The surface that this binder covers is made of one side of a helix and the loops beside it, with a short piece of strand at the edge. It offers a mixture of nonpolar side chains, charged side chains and exposed backbone. It belongs to the methylated-DNA--[protein]-cysteine S-methyltransferase of Paraliobacillus, a DNA repair protein.

Target sequence: MEKLLYYDYLIKNDYTFLLVSSDKGLCYIGLFNTDKIFWNKWKNRYYPTYILKHDLTRVAAYKHELNAYLNGETTSLAIPLDLLGTNFQREVWHALQSIPYGETTSYSAVAEQINRPKAVRAVANAIAKNPLLIVVPCHRIISKTGNLTGFRSGLALKKWLLELESKKYTKSNEI

Starting minibinder, 63 residues: MKLSKYAKKGTPESNRKLVKEFRAFLKKNPGVSKAEQAVEFNRLLQKYGFLNVSLDDYEEVTR

Here is the predicted structure of the unmutated complex.
């Protein structure tokens, strides 16, 4: 009857993430306040008639995976995704998913990887429109000189995620 | 289960190992939700070099 998206929040340190799932998987992760305009535009484009329902069961499995990552307990994420975008955007985002945990690369390297070496600006635009923070690891793209450059959700979050990943993984149960 | 759609490097042996491990997980955890099942299935897919699947694709390949 009703067309539903399922949502919950994940709070870690000073960040509140909005998590949204469709019947196909997790479709949106963003900062609740910082990304509010982006979220509204994204929902209106891809799920205009869907109603948000607060859900403690379906999103909970994905929230658990993300908490383990944010706590430094895992280096990979196995969340089923509903990745919505143009064909070009999805090519770019899939290339981002191939960047290993704890590694970084450049916009031009991504453009080369998708066989579009002249499309660096278009690649950067696609990265800025990533609907799934963390799981599609746009934070792993930095300048060739190692400087942090634009990040839709703020450079503080980007820096924090990079610092989290630069530490060697250690299970929390070591005493 | 048909895994060829999701892997470039799958072998009959790696496919059998994945299916065996997933069936053991389901037997040990009979009450887990479809979302939790799909997460574990994707964890095993990653272990054997396959791409992750959506919830719909999980349901299709495990029917």
């Amino acid at each position: 009857m009703e067309k539903l998206l399922y949502y919950d929040y994940l709070i870690k340190n000073d960040y509140t993430f909005l998590l949204v799932s469709s019947d196909k998987g997790l479709c949106y992760i963003g900062l609740f306040n910082t990304d509010k305009i982006f979220w509204n535009k994204w929902k209106n484009r891809y799920y205009p008639t869907y109603i948000l329902k607060h859900d403690l069961t379906r999103v909970a499995a994905y929230k658990h995976e993300l908490n383990a990552y944010l706590n430094g307990e895992t280096t990979s994420l196995a969340i089923p995704l509903d990745l919505l975008g143009t064909n070009f955007q999805r090519e770019v985002w899939h290339a981002l998913q191939s960047i290993p945990y704890g590694e970084t690369t450049s916009y031009s390297a991504v453009a080369e990887q998708i066989n579009r070496p002249k499309a660096v600006r278009a690649v950067a635009n696609a990265i800025a429109k990533n609907p799934l923070l963390i799981v599609v690891p746009c934070h792993r793209i930095i300048s060739k000189t190692g400087n942090l450059t634009g990040f839709r959700s703020g450079l503080a979050l980007k820096k924090w995620l990079l610092e989290l990943e630069s530490k060697k993984y250690t299970k929390s149960n070591e005493i | 289960m048909k895994l060829s759609k999701y892997a470039k490097k799958g072998t009959p042996e790696s496919n059998r190992k994945l299916v065996k491990e997933f069936r053991a997980f389901l037997k040990k955890n009979p009450g887990v939700s479809k979302a939790e099942q799909a997460v574990e299935f994707n964890r095993l897919l990653q272990k054997y070099g396959f791409l992750n699947v959506s919830l719909d694709d999980y349901e299709e390949v495990t029917r």

All structures and binding effects described here come from computation, not from measurement.

At the start, the binder's second helix lays Ala35 against target Arg58 and Tyr62, and Val39 against target Tyr62 and Glu65. Its Asn42 and Gln46 hydrogen-bond to the target backbone at Ala78 and Leu77, respectively. From the third helix, Leu55 and Asp56 meet target Lys24. Every replacement below is made in the binder, and each design is compared with the template, meaning the best design so far.

## Design 1: Lys2 and Asp56

With aspartate in place of Lys2 and glutamate in place of Asp56, predicted affinity rises. Position 2 makes no lasting contact in either form, and Glu56 rests against target Lys24 as the aspartate does. The longer acid may reach the lysine's positive charge more easily, but neither replacement is tested alone. Both enter the template.

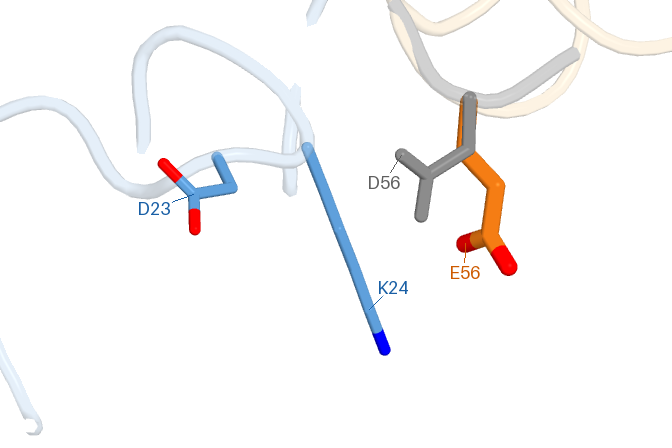
Glutamate (orange) in place of Asp56 (gray), with target Asp23 and Lys24 in blue. Throughout, dashed lines are the polar contacts of just the one model drawn; the text counts only contacts that most of the models share.

## Design 2: Arg43

Asparagine in place of Arg43 ranks lower. The arginine, on the second helix, only grazes target Glu65 and Ala78, yet without it the binder cannot be placed reliably. A long, positive side chain near the glutamate may matter more than such light contact suggests. Arg43 stays.

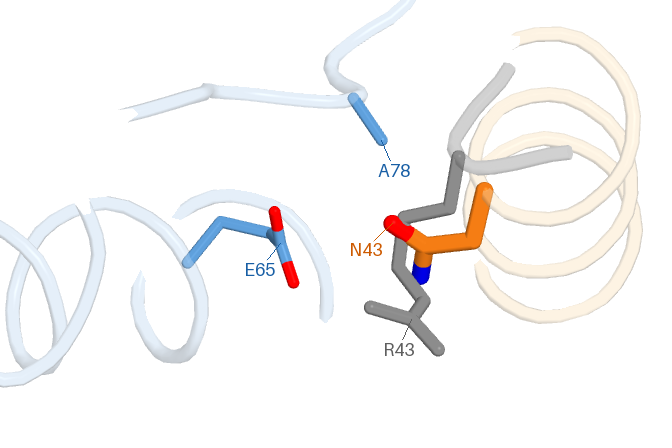
Asparagine in place of Arg43, with target Glu65 and Ala78.

## Design 3: Val39

Isoleucine in place of Val39 is predicted to improve binding. It keeps the valine's contacts with target Tyr62 and Glu65 and also reaches Ala61, although binder Gln46 stops leaning on target Ala78. The extra carbon probably fills space against the target helix while preserving the branched, nonpolar shape. Ile39 is carried forward.

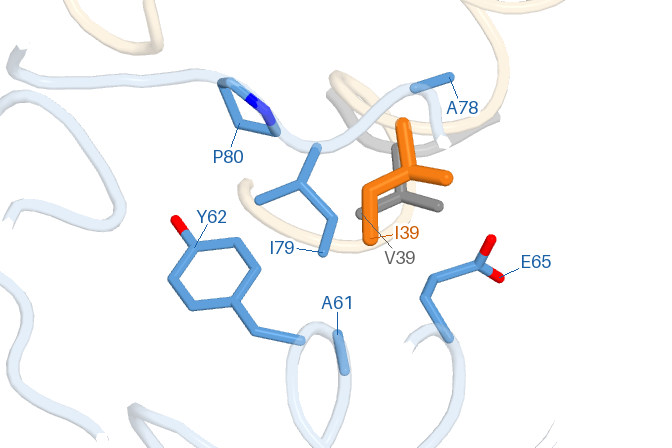
Isoleucine in place of Val39, with target Ala61, Tyr62 and Glu65.

## Design 4: Ile39

Predicted affinity falls sharply with serine in place of Ile39. The isoleucine's fit against target Ala61, Tyr62 and Glu65 gives way to an uncertain placement of the whole binder. The order of serine, valine and isoleucine suggests that this site rewards nonpolar bulk over that range of sizes. The template keeps Ile39.

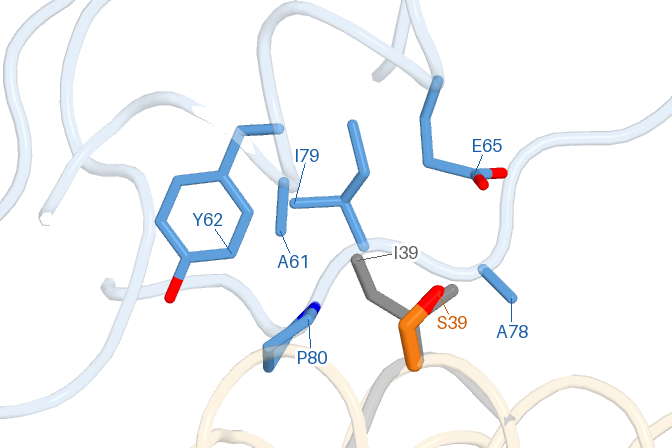
Serine in place of Ile39, laid onto the template's pose, with target Ala61, Tyr62 and Glu65.

## Design 5: Arg43, Val53 and Glu56

Lysine in place of both Arg43 and Val53, with tyrosine in place of Glu56, ranks far lower. In the current template, Arg43 forms a salt bridge with target Glu65, and Glu56 forms one with target Lys24. Both vanish, and the binder sits differently: Tyr56 hydrogen-bonds to the backbone of target Phe32 and lies against Phe32, Lys36 and Trp39. Position 53 trades a glancing contact with target Pro80 for equally faint ones elsewhere. Losing the charge pairs may release the original pose, though no single replacement can be blamed. None is kept.

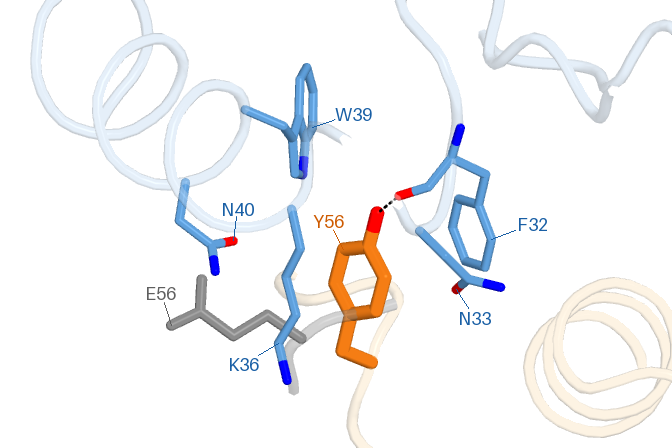
Tyrosine in place of Glu56, with the old binder laid onto the new pose near target Phe32, Lys36 and Trp39.

## Design 6: Ser54

Asparagine in place of Ser54 brings a large rise in predicted affinity. Either residue at this loop position merely brushes target Lys24, Pro80 and Leu81. The visible gain is next door, where binder Leu55 now also settles against target Gly25 and Pro80. Asparagine may shape the turn into the third helix so that the leucine seats better. This design becomes the template.

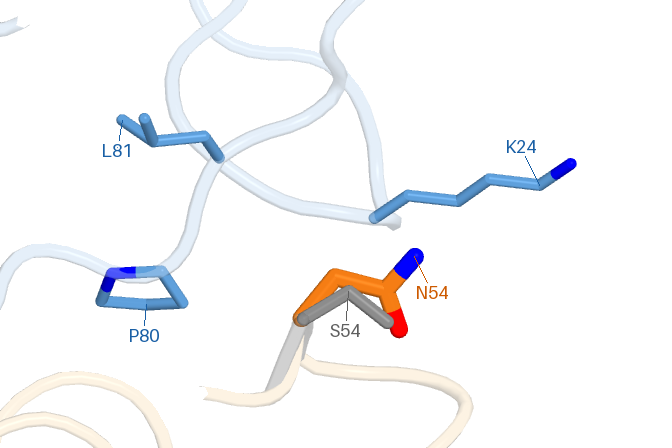
Asparagine in place of Ser54, with target Lys24, Pro80 and Leu81.

## Design 7: Asn52

Proline in place of Asn52 is predicted to impair binding. The asparagine's light touch on target Leu77 and Ala78 disappears, as does the hydrogen bond from binder Gln46 to the Leu77 backbone. Proline restricts backbone geometry, so it plausibly disturbs both this loop and the preceding helix. Asn52 remains.

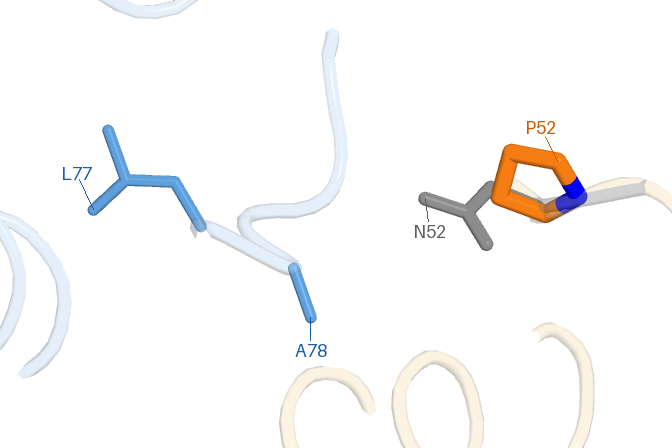
Proline in place of Asn52, with target Leu77 and Ala78.

## Design 8: Arg43

With tyrosine in place of Arg43, the design ranks much lower and is set aside. A neutral ring cannot reproduce the salt bridge to target Glu65, and no dependable pose emerges. Together with the asparagine result, this points to a need for charge and reach, which bulk alone does not meet.

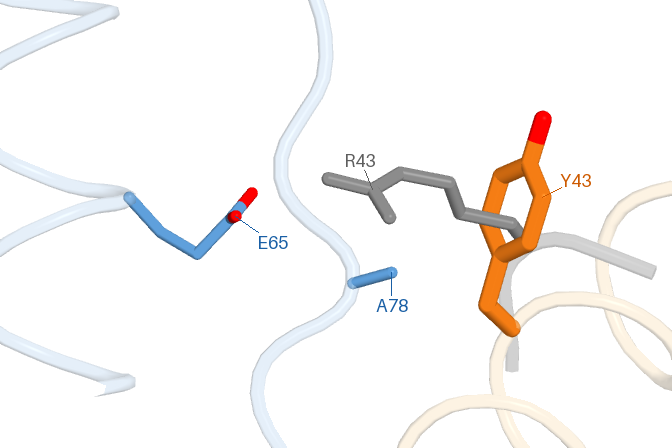
Tyrosine in place of Arg43, laid onto the template's pose, with target Glu65 and Ala78.

## Design 9: Asn54

Tyrosine in place of Asn54 makes predicted affinity fall steeply. Although the asparagine only skims target Lys24, Pro80 and Leu81, the binder's position becomes uncertain. Serine and asparagine both allow a defined complex, so the aromatic ring may be too large for this turn. The template is unchanged.

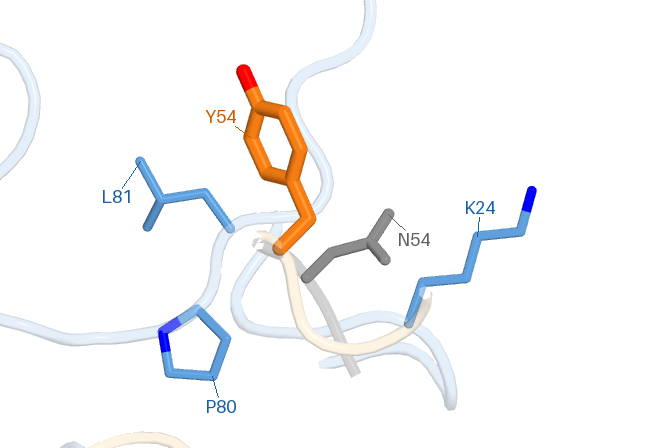
Tyrosine in place of Asn54, with target Lys24, Pro80 and Leu81.

## Design 10: Leu55

Valine in place of Leu55 is predicted to impair binding severely. The leucine nestles against target Lys24, Gly25 and Pro80, while its backbone hydrogen-bonds to that of Lys24. Valine yields no convincing complex. It is also nonpolar, but is shorter and branches closer to the backbone, so it probably cannot fill the same space. Leu55 is retained.

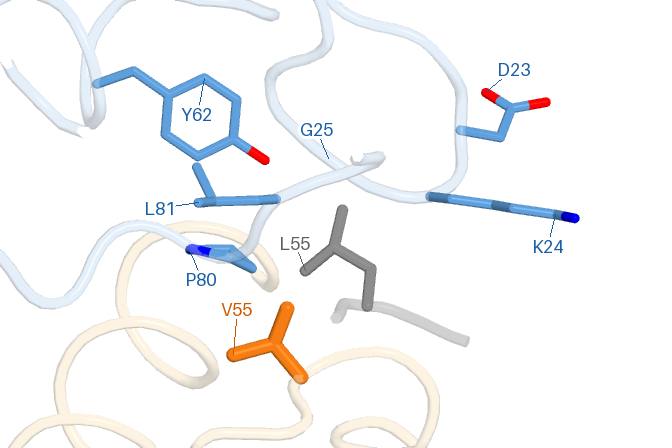
Valine in place of Leu55, laid onto the template's pose, with target Lys24, Gly25 and Pro80.

## Design 11: Ala35

The design with serine in place of Ala35 ranks far lower. Serine keeps the alanine's contact with target Tyr62 and even adds a hydrogen bond to it, so the contacts do not explain the loss. One possibility is that taking the hydroxyl out of water costs more than the new bond repays. Ala35 stays.

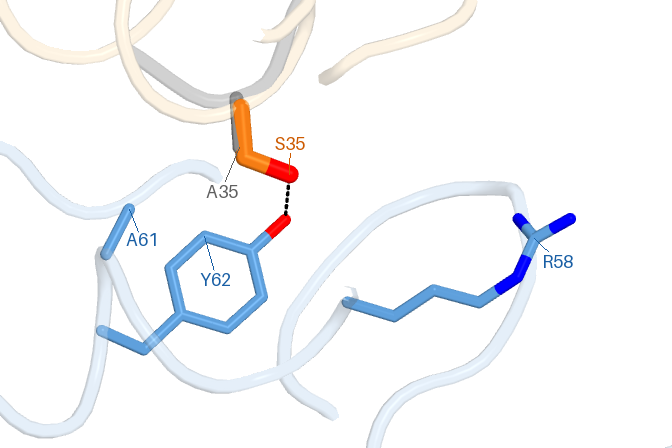
Serine in place of Ala35, with target Arg58, Ala61 and Tyr62.

## Design 12: Leu18, Val32 and Leu45

Histidine in place of Leu18, together with alanine in place of both Val32 and Leu45, lowers predicted affinity. None of these positions holds a contact with the target before or after. Removing nonpolar bulk may loosen the binder's own fold, but the individual effects are unknown. All three replacements are dropped.

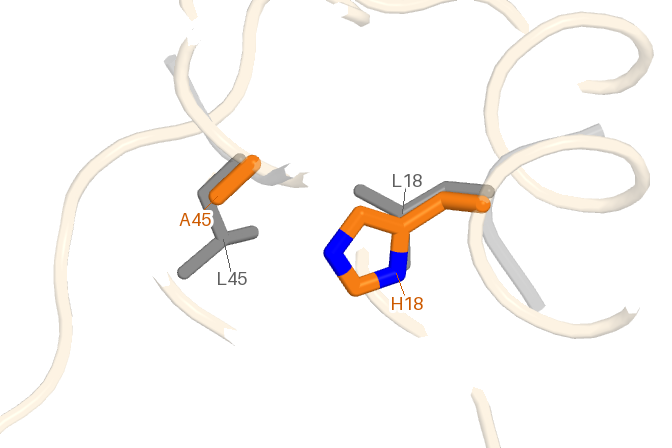
Histidine in place of Leu18 and alanine in place of Leu45, with no target residue near enough to draw.

## Design 13: Leu55

Predicted affinity falls a long way with aspartate in place of Leu55, and the binder finds no well-defined position. A short, charged group is presumably a poor substitute for leucine against target Lys24, Gly25 and Pro80, even with the lysine's opposite charge nearby. Alongside valine, it suggests that both shape and nonpolar character count here. The template keeps its leucine.

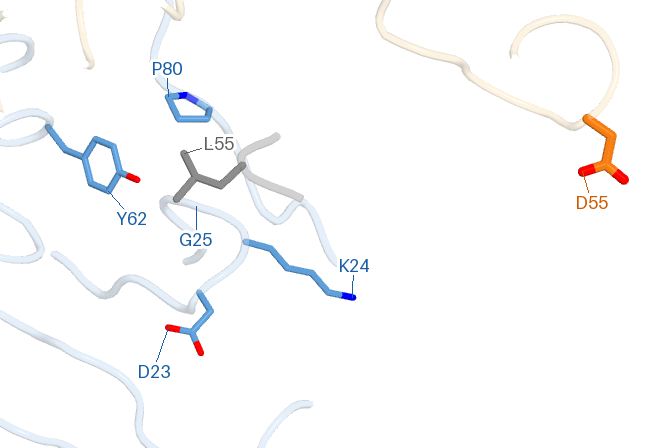
Aspartate in place of Leu55, laid onto the template's pose, with target Asp23, Lys24, Gly25 and Pro80.

## Design 14: Lys9, Phe25 and Asp57

Threonine in place of Lys9, tryptophan in place of Phe25 and glutamate in place of Asp57 together rank higher. Neither the old nor the new residues engage the target consistently, so their contacts offer no explanation. An effect on the binder's fold is possible, but cannot be assigned to any one replacement. All three join the template.

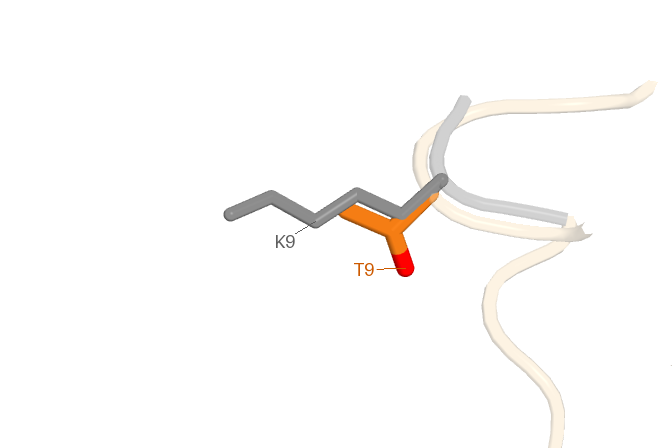
Threonine in place of Lys9, with no target residue near enough to draw.

## Design 15: Asn54

On the updated template, tyrosine in place of Asn54 again ranks far lower. Here the asparagine rests against target Lys24, whereas the tyrosine design has no trustworthy pose. The same result in two backgrounds strengthens the inference that this turn lacks room for a large ring. Asn54 remains.

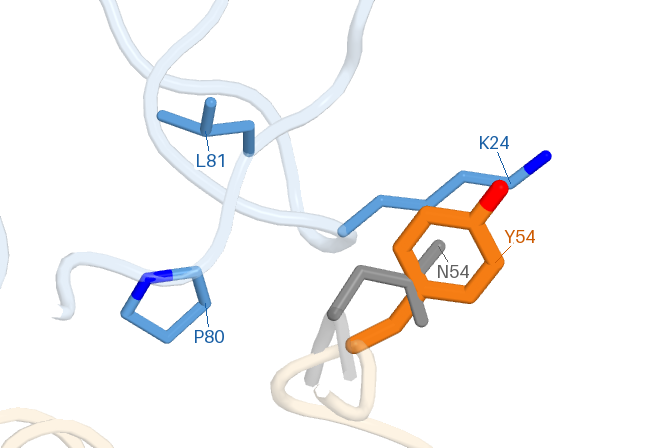
Tyrosine in place of Asn54, shown with target Lys24, Pro80 and Leu81.

## Design 16: Ala38 and Gln46

Valine in place of both Ala38 and Gln46 is predicted to impair binding. Position 38 still touches target Pro80, but Val46 cannot make the glutamine's hydrogen bond to the backbone of target Leu77. Binder Ile39 also loses contact with target Tyr62. The missing bond, added bulk at position 38, or valine's poor fit to helices could each contribute. Neither replacement is kept.

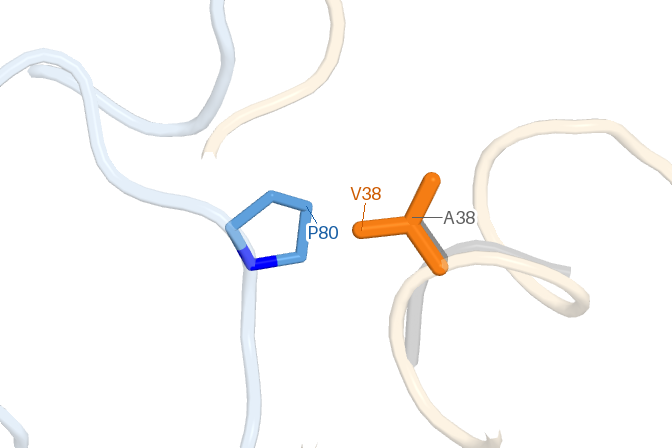
Valine in place of Ala38, with target Pro80.

## Design 17: Asn54 and Glu56

With tyrosine in place of Asn54 and glutamine in place of Glu56, predicted affinity falls greatly. Both template residues lie against target Lys24, and the glutamate adds a salt bridge that neutral glutamine cannot form. The new complex is poorly defined, but tyrosine alone already has that effect, so the cost of glutamine is unknown. The template stands.

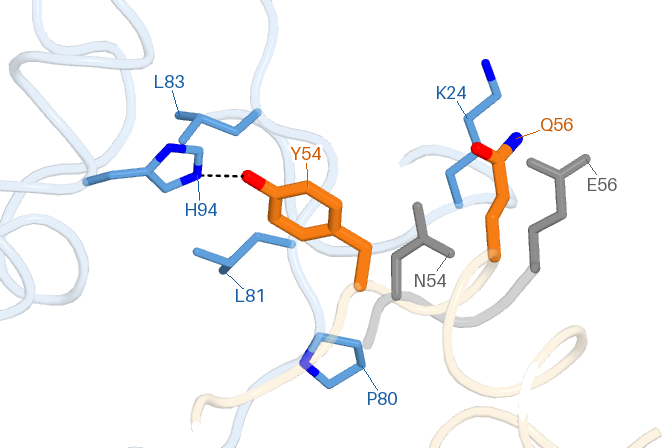
Tyrosine in place of Asn54 and glutamine in place of Glu56, with target Lys24, Pro80 and Leu81.

## Design 18: Gln46 and Leu55

Leucine in place of Gln46, combined with arginine in place of Leu55, ranks much lower. In the template, Gln46 bonds to the backbone of target Leu77, and Leu55 fits against target Asp23, Lys24, Gly25 and Pro80. The replacements remove a hydrogen-bonding amide and put a charge where leucine sits. Either could explain why the binder's placement becomes doubtful, and neither is adopted.

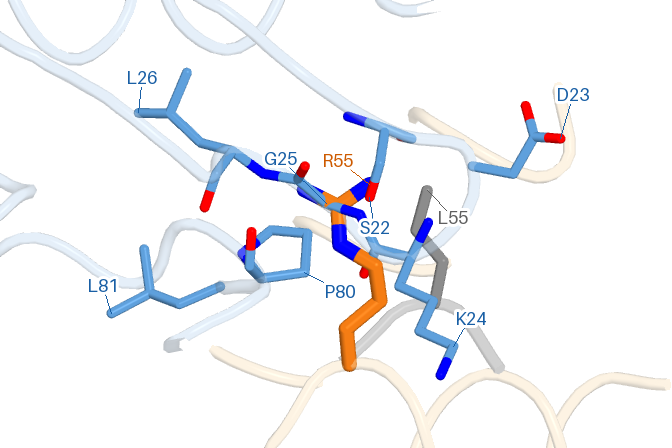
Arginine in place of Leu55, laid onto the template's pose, with target Asp23, Lys24, Gly25 and Pro80.

## What the target asks of a binder

Design 14 is the best overall, ranking far higher than the start with a confidently predicted interface. It carries the replacements Asp2, Thr9, Trp25, Ile39, Asn54, Glu56 and Glu57.

Its sequence: MDLSKYAKTGTPESNRKLVKEFRAWLKKNPGVSKAEQAIEFNRLLQKYGFLNVNLEEYEEVTR

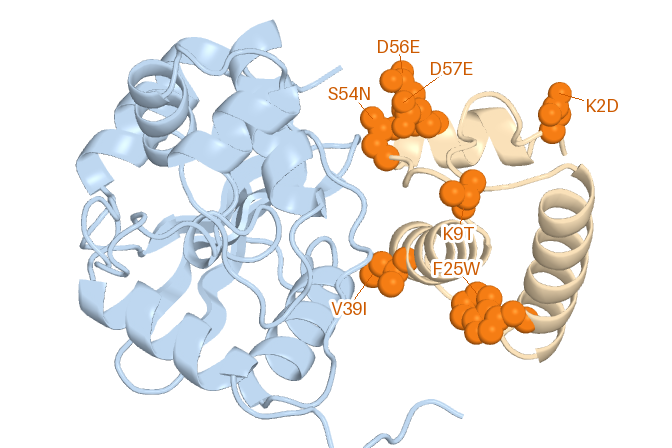
The whole final complex, with the target pale blue, the binder pale orange and side chains that differ from the start as orange spheres.

Along the binder's second helix, the predictions favor a small nonpolar residue, Ala35, against target Tyr62, and a larger one, Ile39, across target Ala61, Tyr62 and Glu65. Arg43 supplies a long, positive partner for that glutamate. Binder Ala38 meets target Pro80, while the amides Asn42 and Gln46 hydrogen-bond to the target backbone at Ala78 and Leu77, though none of these binder positions is tested alone.

Around target Lys24, the predictions favor a compact asparagine at binder position 54 and leucine at 55, which combines nonpolar packing with a backbone hydrogen bond. Glutamate at 56 complements the lysine's charge, although its separate contribution is unresolved.

The predictions disfavor serine at binder positions 35 and 39, asparagine or tyrosine at 43, proline at 52, tyrosine at 54, and shorter or charged side chains at 55. They also suggest caution in stripping nonpolar bulk from positions away from the target, where it may support the binder's own shape.